# Side-chain replacements in a nanobody modelled against an antibiotic biosynthesis monooxygenase

Target sequence: MVFEIARLTIDPPRAAEFEAAVAQAESLFRADAGCTGFALQRVEEEAGGYQLVVGWTSIAAHNDVFRATQNFQDWRALAGPFFTEPPQVIHTSTVIGTVSIA

Starting nanobody (VHH) sequence: QVQLVESGGGLVQAGGSLRLSCAASGRTDSIYAMGWFRQAPGKERDIVAAIYSRGGDTYYADSVKGRFTISRDNAKNTVYLQMNSLKPEDTAVYYCNAKVYDSSTRTFYSSWGQGTQVTVSS

Co-folded model of the target and the binder:
Amino acid sequence: MVFEIARLTIDPPRAAEFEAAVAQAESLFRADAGCTGFALQRVEEEAGGYQLVVGWTSIAAHNDVFRATQNFQDWRALAGPFFTEPPQVIHTSTVIGTVSIA
Amino acid sequence: QVQLVESGGGLVQAGGSLRLSCAASGRTDSIYAMGWFRQAPGKERDIVAAIYSRGGDTYYADSVKGRFTISRDNAKNTVYLQMNSLKPEDTAVYYCNAKVYDSSTRTFYSSWGQGTQVTVSS
């Protein structure tokens, strides 16, 4: 199991509208065979900064399968218009401790 | 609820073929996606292939593209994984998964099969 960590940047006055769009998109992720959890976090130090955290069974579940689906395209249509720069994406594994975003 | 039962695993020589089956029962009309996952010793469970109920679209991990085919027989509520050109690195326990929508709670959950062993000898 891995986490997708996506750093997202939006125009701060549009924060409420963006958060509503992400809430609408949540089911697109959770319906996917490889998705194990979903969360949107606001970056407290940066107005308009967000971190999308998605649980995946593997990097391939995200990159090879989900990103090829219509659900991914629907996510881009809902959230993409808010981005002021391209998302920066990494994947992490938990090596010490426990993390849950169910 | 949805229950899944895998079958079709076994021992096969490299270059050979196997077909896995996953029979679904229960509230099968609530399934949004089914997939095959595999877990080799000391590794985490990894996606192999997925098939979506809407449109019947299929997707594959890069490591199996061109060798494996996922398919569905709706009359039997069964999903198959045809595995061709098998390699020793395909050795794993293969699990069937279903993503199921529960309309009463408006949430998704996963149902997993028990797993079936595939061993590819060189």

The target is an antibiotic biosynthesis monooxygenase from Alphaproteobacteria, or possibly one domain of it. All structures and binding effects described here are computed, not measured, and may be mistaken. Residues are numbered sequentially along each chain, without an antibody numbering scheme.

The site has two main parts. One runs from helical Ser27, Arg30 and Ala31 into a loop spanning Asp32 to Cys35. The other runs from loop residues Thr57 and Ser58, through a helical stretch bearing Ala60, Ala61, Asp64, Val65 and Ala68, to Thr69, Gln70 and Asn71.

The starting nanobody meets the first part mainly with CDR1 and CDR3, while CDR2 reaches both. Its framework also contributes: Phe37 rests on target Ala33 and Thr57, and Ile47 on target Ala60, Ala61 and Val65. Nanobody Glu44, Asp46 and Asp62 form hydrogen bonds with target Met1, Ser58 and Asp64, respectively. Each candidate is made from the running best and compared with it.

## Around target Ala31 and the neighbouring CDR loops

The first candidate carries Ala33→Thr + Arg54→Asn. In the starting nanobody, Ala33 of CDR1 only grazes target Ala31 and Ala33, and Arg54 of CDR2 grazes target Gln70. Predicted affinity rises, and the pair is carried forward in a new running best. Thr33 hydrogen-bonds to the backbone of target Ala31 and sits against target Ala33, whereas Asn54 makes no lasting contact. Threonine offers a hydroxyl and a methyl group in little space, which plausibly suits a surface of exposed backbone and small side chains. Neither replacement is tested alone, however, so the gain belongs to the pair.

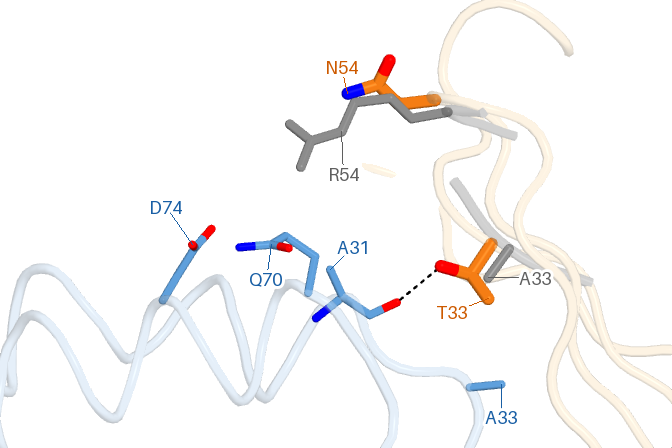
Ala33→Thr + Arg54→Asn near target Ala31, Ala33, Gln70 and Asp74, with old side chains in gray, new ones in orange and target residues in blue. Throughout, dashed lines are the polar contacts of just the one model drawn; a bond that most other predictions lack is treated as absent in the text.

Phe108→Tyr adds a hydroxyl to a CDR3 ring that lies against target Ser27, Arg30 and Ala31. The modelled interaction gets much weaker, and the candidate is set aside. No reliable binding pose emerges, so the tyrosine's contacts cannot be read. One possibility is that the polar tip is harder to accommodate against this helix than a plain hydrocarbon ring.

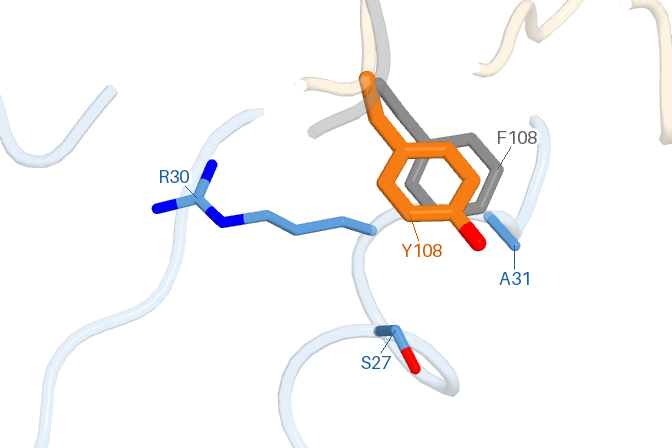
Phe108→Tyr laid onto the earlier design's pose, with target Ser27, Arg30 and Ala31.

In CDR1, Tyr32→Asn exchanges a ring in light contact with target Ala31 for a short amide. Predicted affinity falls steeply, and the nanobody can no longer be placed with confidence. So light a contact hardly explains the size of the loss. The ring may also support the shape of the nanobody's own loops.

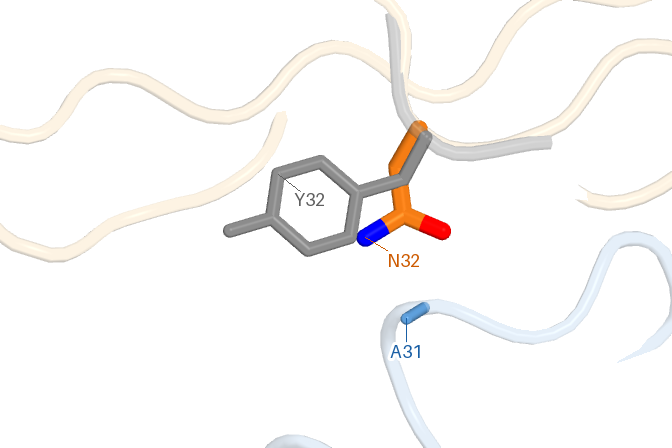
Tyr32→Asn superimposed on the earlier design's pose, beside target Ala31.

Arg106→Gly removes a long, positively charged CDR3 side chain that has no persistent contact with the target. Predicted affinity is essentially unchanged, and the running best keeps its arginine. Gly106 makes no lasting contact either, which suggests that this side chain lies outside the working interface.

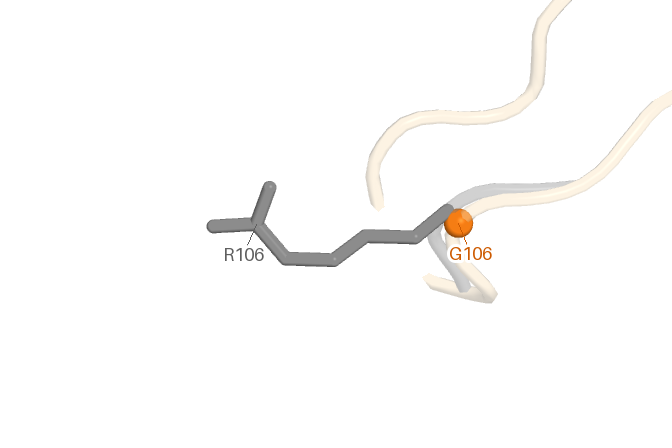
Arg106→Gly, with no target residue near enough to be drawn.

## CDR2 and the surface from target Asp32 to Val65 and Thr69

Nanobody Ala50 brushes target Ala33 and Val65, and Ala50→Asp puts a negative charge there. The modelled interaction gets weaker, so the replacement is dropped. The nanobody adopts a different pose, in which Asp50 forms a salt bridge with target Arg76. The original setting is probably too tight and nonpolar for a carboxylate. A new salt bridge is no sign of progress when it comes with a rearranged interface.

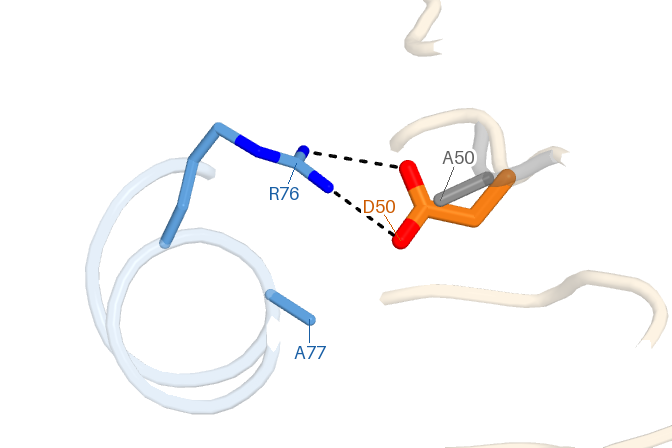
Ala50→Asp with the old binder laid onto the new pose, showing target Arg76 and Ala77.

Gly56→Asp adds a charged side chain at a CDR2 position with no regular target contact. A large fall in predicted affinity follows, and no dependable pose is found. Direct contacts do not account for this. Glycine allows backbone angles that other residues adopt less easily, so the loop may need it to turn, although the added charge could also matter.

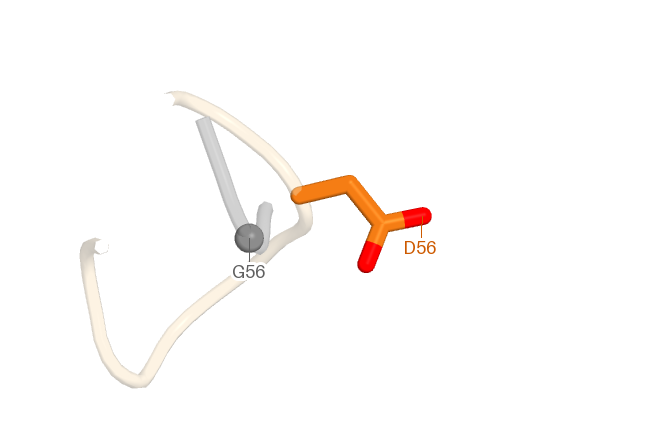
Gly56→Asp placed on the earlier design's pose, with no target residue close enough to show.

Nanobody Tyr52 hydrogen-bonds to target Asp32 and leans on target Thr69. Tyr52→Phe keeps the ring and removes its hydroxyl. The modelled interaction becomes far weaker, and the pose is uncertain. Since only the hydroxyl differs, the bond to Asp32 is likely to be an important anchor. Without it, the target's carboxylate would face a ring with no comparable hydrogen-bond donor.

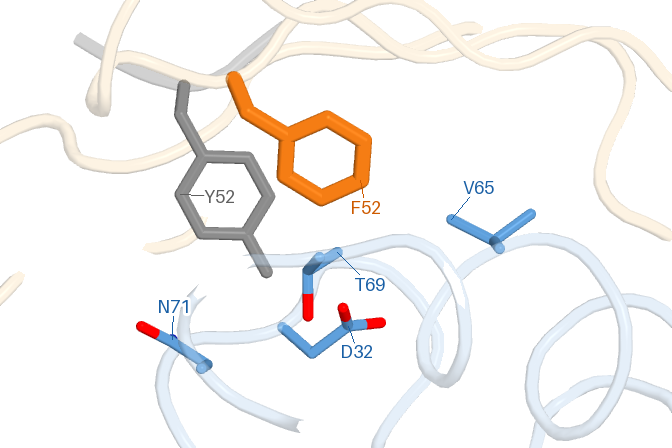
Tyr52→Phe with target Asp32, Val65, Thr69 and Asn71.

Gly55→Ser adds a small polar side chain at another CDR2 position that stays clear of the target. Predicted affinity rises, and this candidate becomes the running best. Ser55 itself forms no persistent contact, but nearby Tyr52 now rests against target Asp32 as well as hydrogen-bonding to it. The benefit therefore appears indirect: serine may restrict the loop's motion and settle the tyrosine in place.

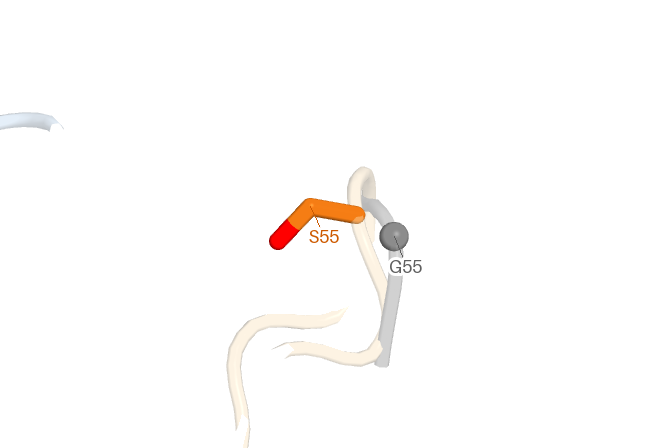
Gly55→Ser, where no target residue lies within drawing range.

Ala50→Trp introduces the largest side chain where the nanobody's methyl group just reaches target Ala33 and Val65. Predicted affinity falls sharply, leaving no trustworthy pose. Together with the aspartate result, this suggests a confined space that suits a small, uncharged residue. A light contact need not mean that there is room to fill.

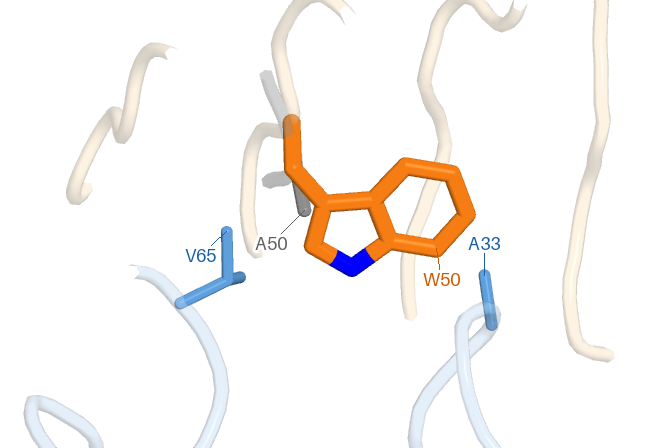
Ala50→Trp with target Ala33 and Val65.

## The target's Asp32–Cys35 loop and the helix before it

At the base of CDR3, Asn97→His replaces an amide that makes only glancing contact with target Ala33. The modelled interaction gets stronger, and His97 joins the running best. Its ring now lies against target Ala33. Nanobody Lys99 also changes its contacts, gaining a hydrogen bond to the backbone of target Asp32 while giving up its packing against Asp32 and Ala33. The flat imidazole probably covers the alanine better than the amide does, and the adjustment of the lysine may add to the gain.

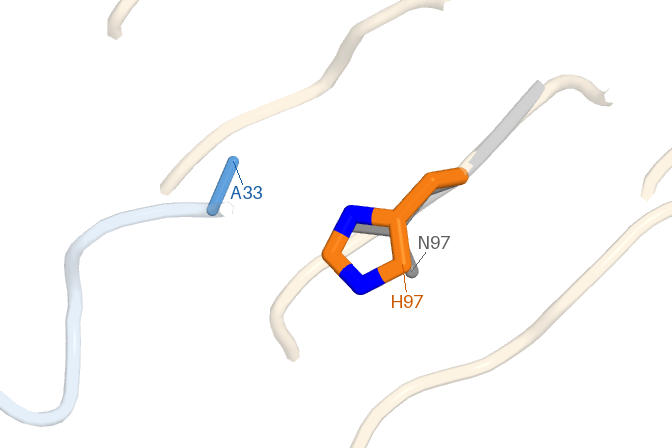
Asn97→His beside target Ala33.

In this running best, nanobody Tyr52 hydrogen-bonds to target Asp32 and lies against Asp32, Thr69 and Asn71. Tyr52→Glu exchanges it for a flexible acid. Predicted affinity falls a long way, and no convincing pose remains. Like phenylalanine, glutamate is not expected to donate the hydrogen bond. It also gives up the ring and would bring a negative charge close to that of Asp32.

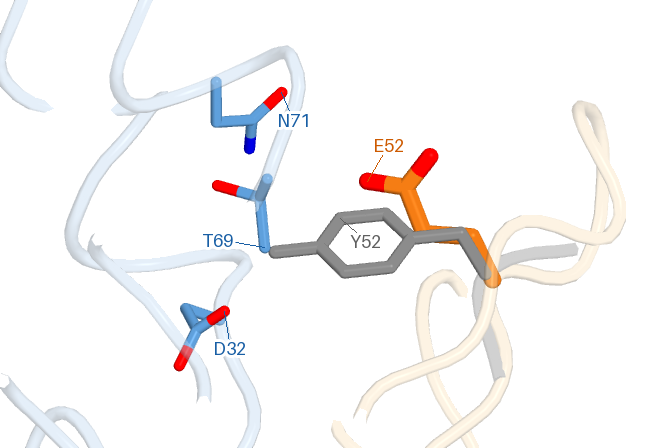
Tyr52→Glu overlaid on the earlier design's pose, with target Asp32, Thr69 and Asn71.

Phe108→Tyr is now made in the nanobody containing Ser55 and His97, where the phenylalanine still covers target Ser27, Arg30 and Ala31. The modelled interaction gets weaker, and Phe108 stays. This time the contacts can be read: Tyr108 keeps those with Arg30 and Ala31 but loses Ser27, and nanobody Tyr52 no longer packs against target Asp32. The hydroxyl may displace the ring enough to disturb the fit elsewhere. The penalty is smaller than in the earlier background but points the same way.

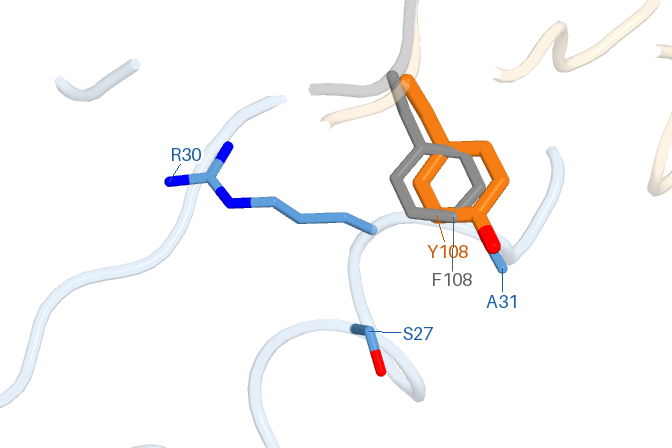
Phe108→Tyr with target Ser27, Arg30 and Ala31.

## Contacts across both parts of the site

Ala50→Asp + Phe108→Tyr alters both the nanobody's slight contact with target Ala33 and Val65 and its ring contact with target Ser27, Arg30 and Ala31. Predicted affinity falls heavily, and the complex has no well-defined pose. Each replacement has been unfavorable alone, and there is no sign that either compensates for the other.

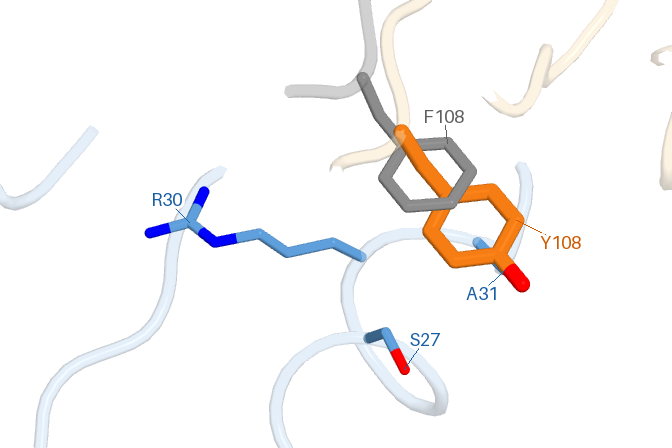
The Phe108→Tyr part of the pair, with target Ser27, Arg30 and Ala31.

The next candidate combines Tyr59→Arg + Lys99→Tyr. Tyr59 of CDR2 spreads over target Val65, Ala68 and Thr69. Lys99 of CDR3 touches target Ala31 and hydrogen-bonds to the backbone of target Arg30, Asp32 and Cys35. The modelled interaction is much weaker, with no credible pose. Arginine would put a charge on a largely nonpolar patch, and tyrosine could not reproduce the way a lysine ammonium group engages several backbone carbonyls at once. Either could explain the loss, and the two are not separated.

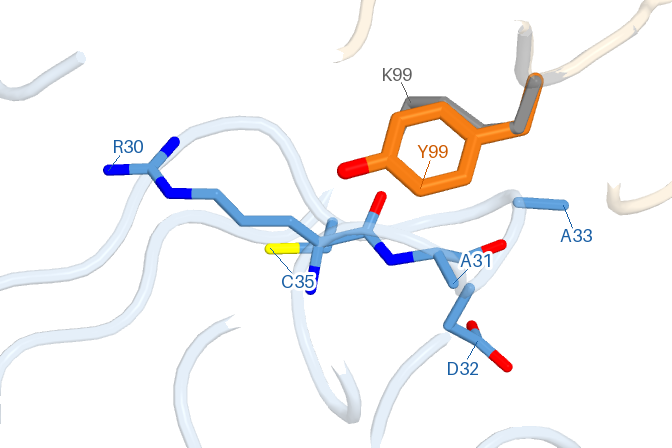
The Lys99→Tyr part of the pair, laid onto the earlier design's pose with target Arg30, Ala31, Asp32, Ala33 and Cys35.

Ser53→Leu + Phe108→Tyr pairs a change at a CDR2 serine that has no steady partner on the target with a change to the ring on target Ser27, Arg30 and Ala31. Predicted affinity drops steeply, and the pose is unresolved. The loss exceeds that from Tyr108 alone in this background, so leucine may add a cost, perhaps by disturbing the loop next to Tyr52. Its effect alone is unknown.

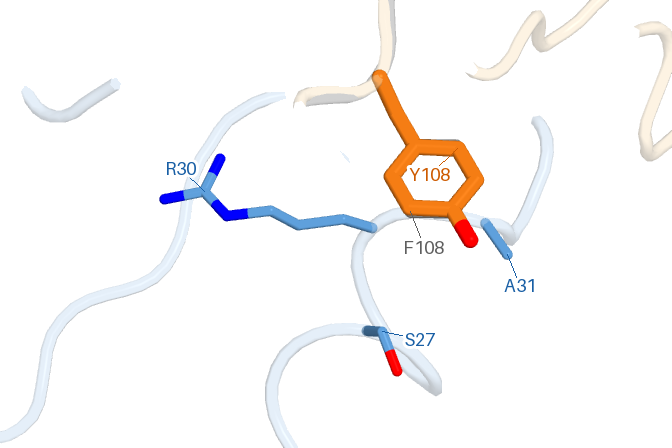
The Phe108→Tyr part of the pair, superimposed on the earlier design's pose with target Ser27, Arg30 and Ala31.

Ala50→Asp is then made singly in the current running best, where the alanine still skims target Ala33 and Val65. The modelled interaction gets far weaker. No reliable pose is found, including the earlier alternative that reaches target Arg76. This again fits a tight, nonpolar setting that accommodates a charge poorly.

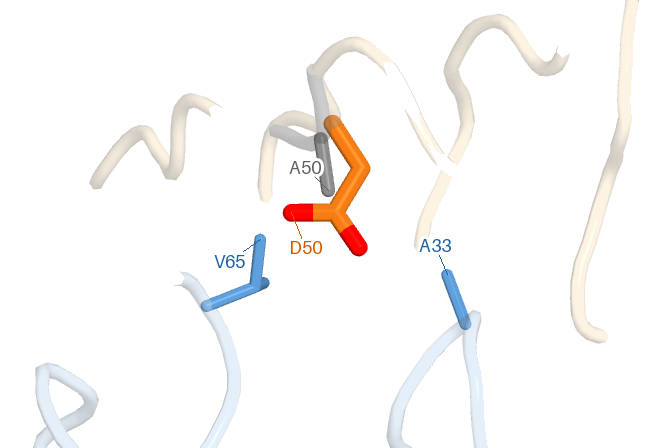
Ala50→Asp placed on the earlier design's pose, with target Ala33 and Val65.

Tyr32→Asn + Phe108→Tyr changes two nanobody rings that share target Ala31, with Phe108 also reaching target Ser27 and Arg30. The fall in predicted affinity is large, and the nanobody's placement is uncertain. This agrees with the earlier single replacements and suggests that this end of the helix favors the original aromatic cover.

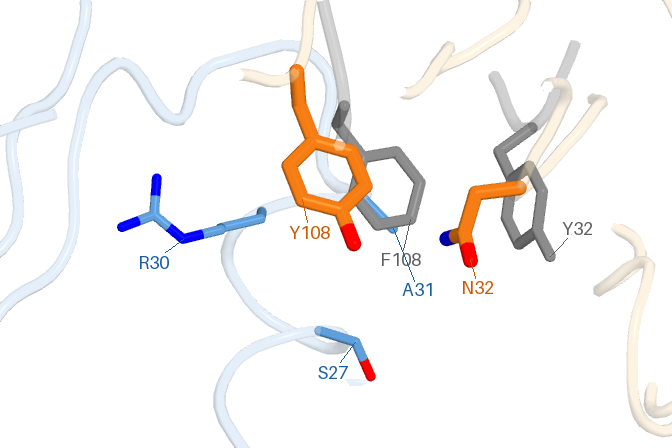
Tyr32→Asn + Phe108→Tyr with target Ser27, Arg30 and Ala31.

Thr33→Asn replaces the CDR1 residue that hydrogen-bonds to the backbone of target Ala31. Predicted affinity falls sharply, no dependable pose emerges, and Thr33 is retained. Asparagine can also donate a hydrogen bond, but it does so farther from the main chain and lacks threonine's branched shape. Size and geometry probably matter here as much as polarity.

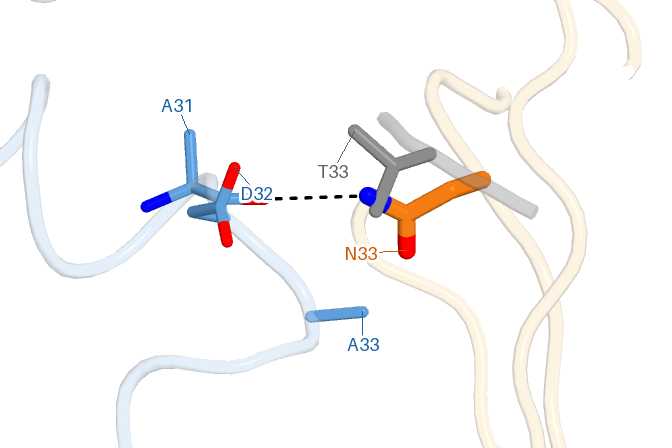
Thr33→Asn with target Ala31, Asp32 and Ala33.

## The resulting complex and the preferences of the site

The best design overall carries Ala33→Thr + Arg54→Asn + Gly55→Ser + Asn97→His. Its predicted affinity is far higher than that of the starting nanobody, and its interface is modelled with confidence.

Final nanobody sequence: QVQLVESGGGLVQAGGSLRLSCAASGRTDSIYTMGWFRQAPGKERDIVAAIYSNSGDTYYADSVKGRFTISRDNAKNTVYLQMNSLKPEDTAVYYCHAKVYDSSTRTFYSSWGQGTQVTVSS

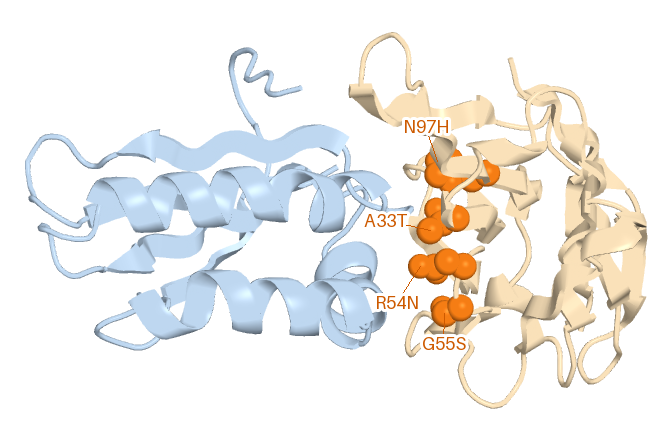
The whole final complex, with the target in pale blue, the nanobody in pale orange and the side chains that differ from the start as orange spheres.

The predictions favor a binder that surrounds target Arg30 to Cys35 with well-placed hydrogen-bond donors and closely fitting rings. On the nanobody, Tyr52 supplies a hydroxyl for target Asp32, and the compact Thr33 bonds to the backbone of target Ala31. Lys99 also engages the target backbone, although it is replaced only as part of a pair. Tyr32 and the nonpolar ring of Phe108 cover the helix around target Ala31, and His97 covers target Ala33.

On the other part of the site, nanobody Tyr59 and Ile47 provide hydrophobic surface around target Val65. The framework contacts of nanobody Phe37, Glu44, Asp46, Ile47 and Asp62 persist but go untested, as does the close approach of like charges between Asp62 and target Asp64. Within CDR2, the models prefer a small, uncharged residue at position 50, serine at 55 and glycine at 56, whereas Arg106 in CDR3 appears dispensable.

The predictions argue against acid or bulk at nanobody position 50, an acid at 56, loss of the tyrosine hydroxyl at 52, an added hydroxyl at 108, and asparagine at 32 or 33.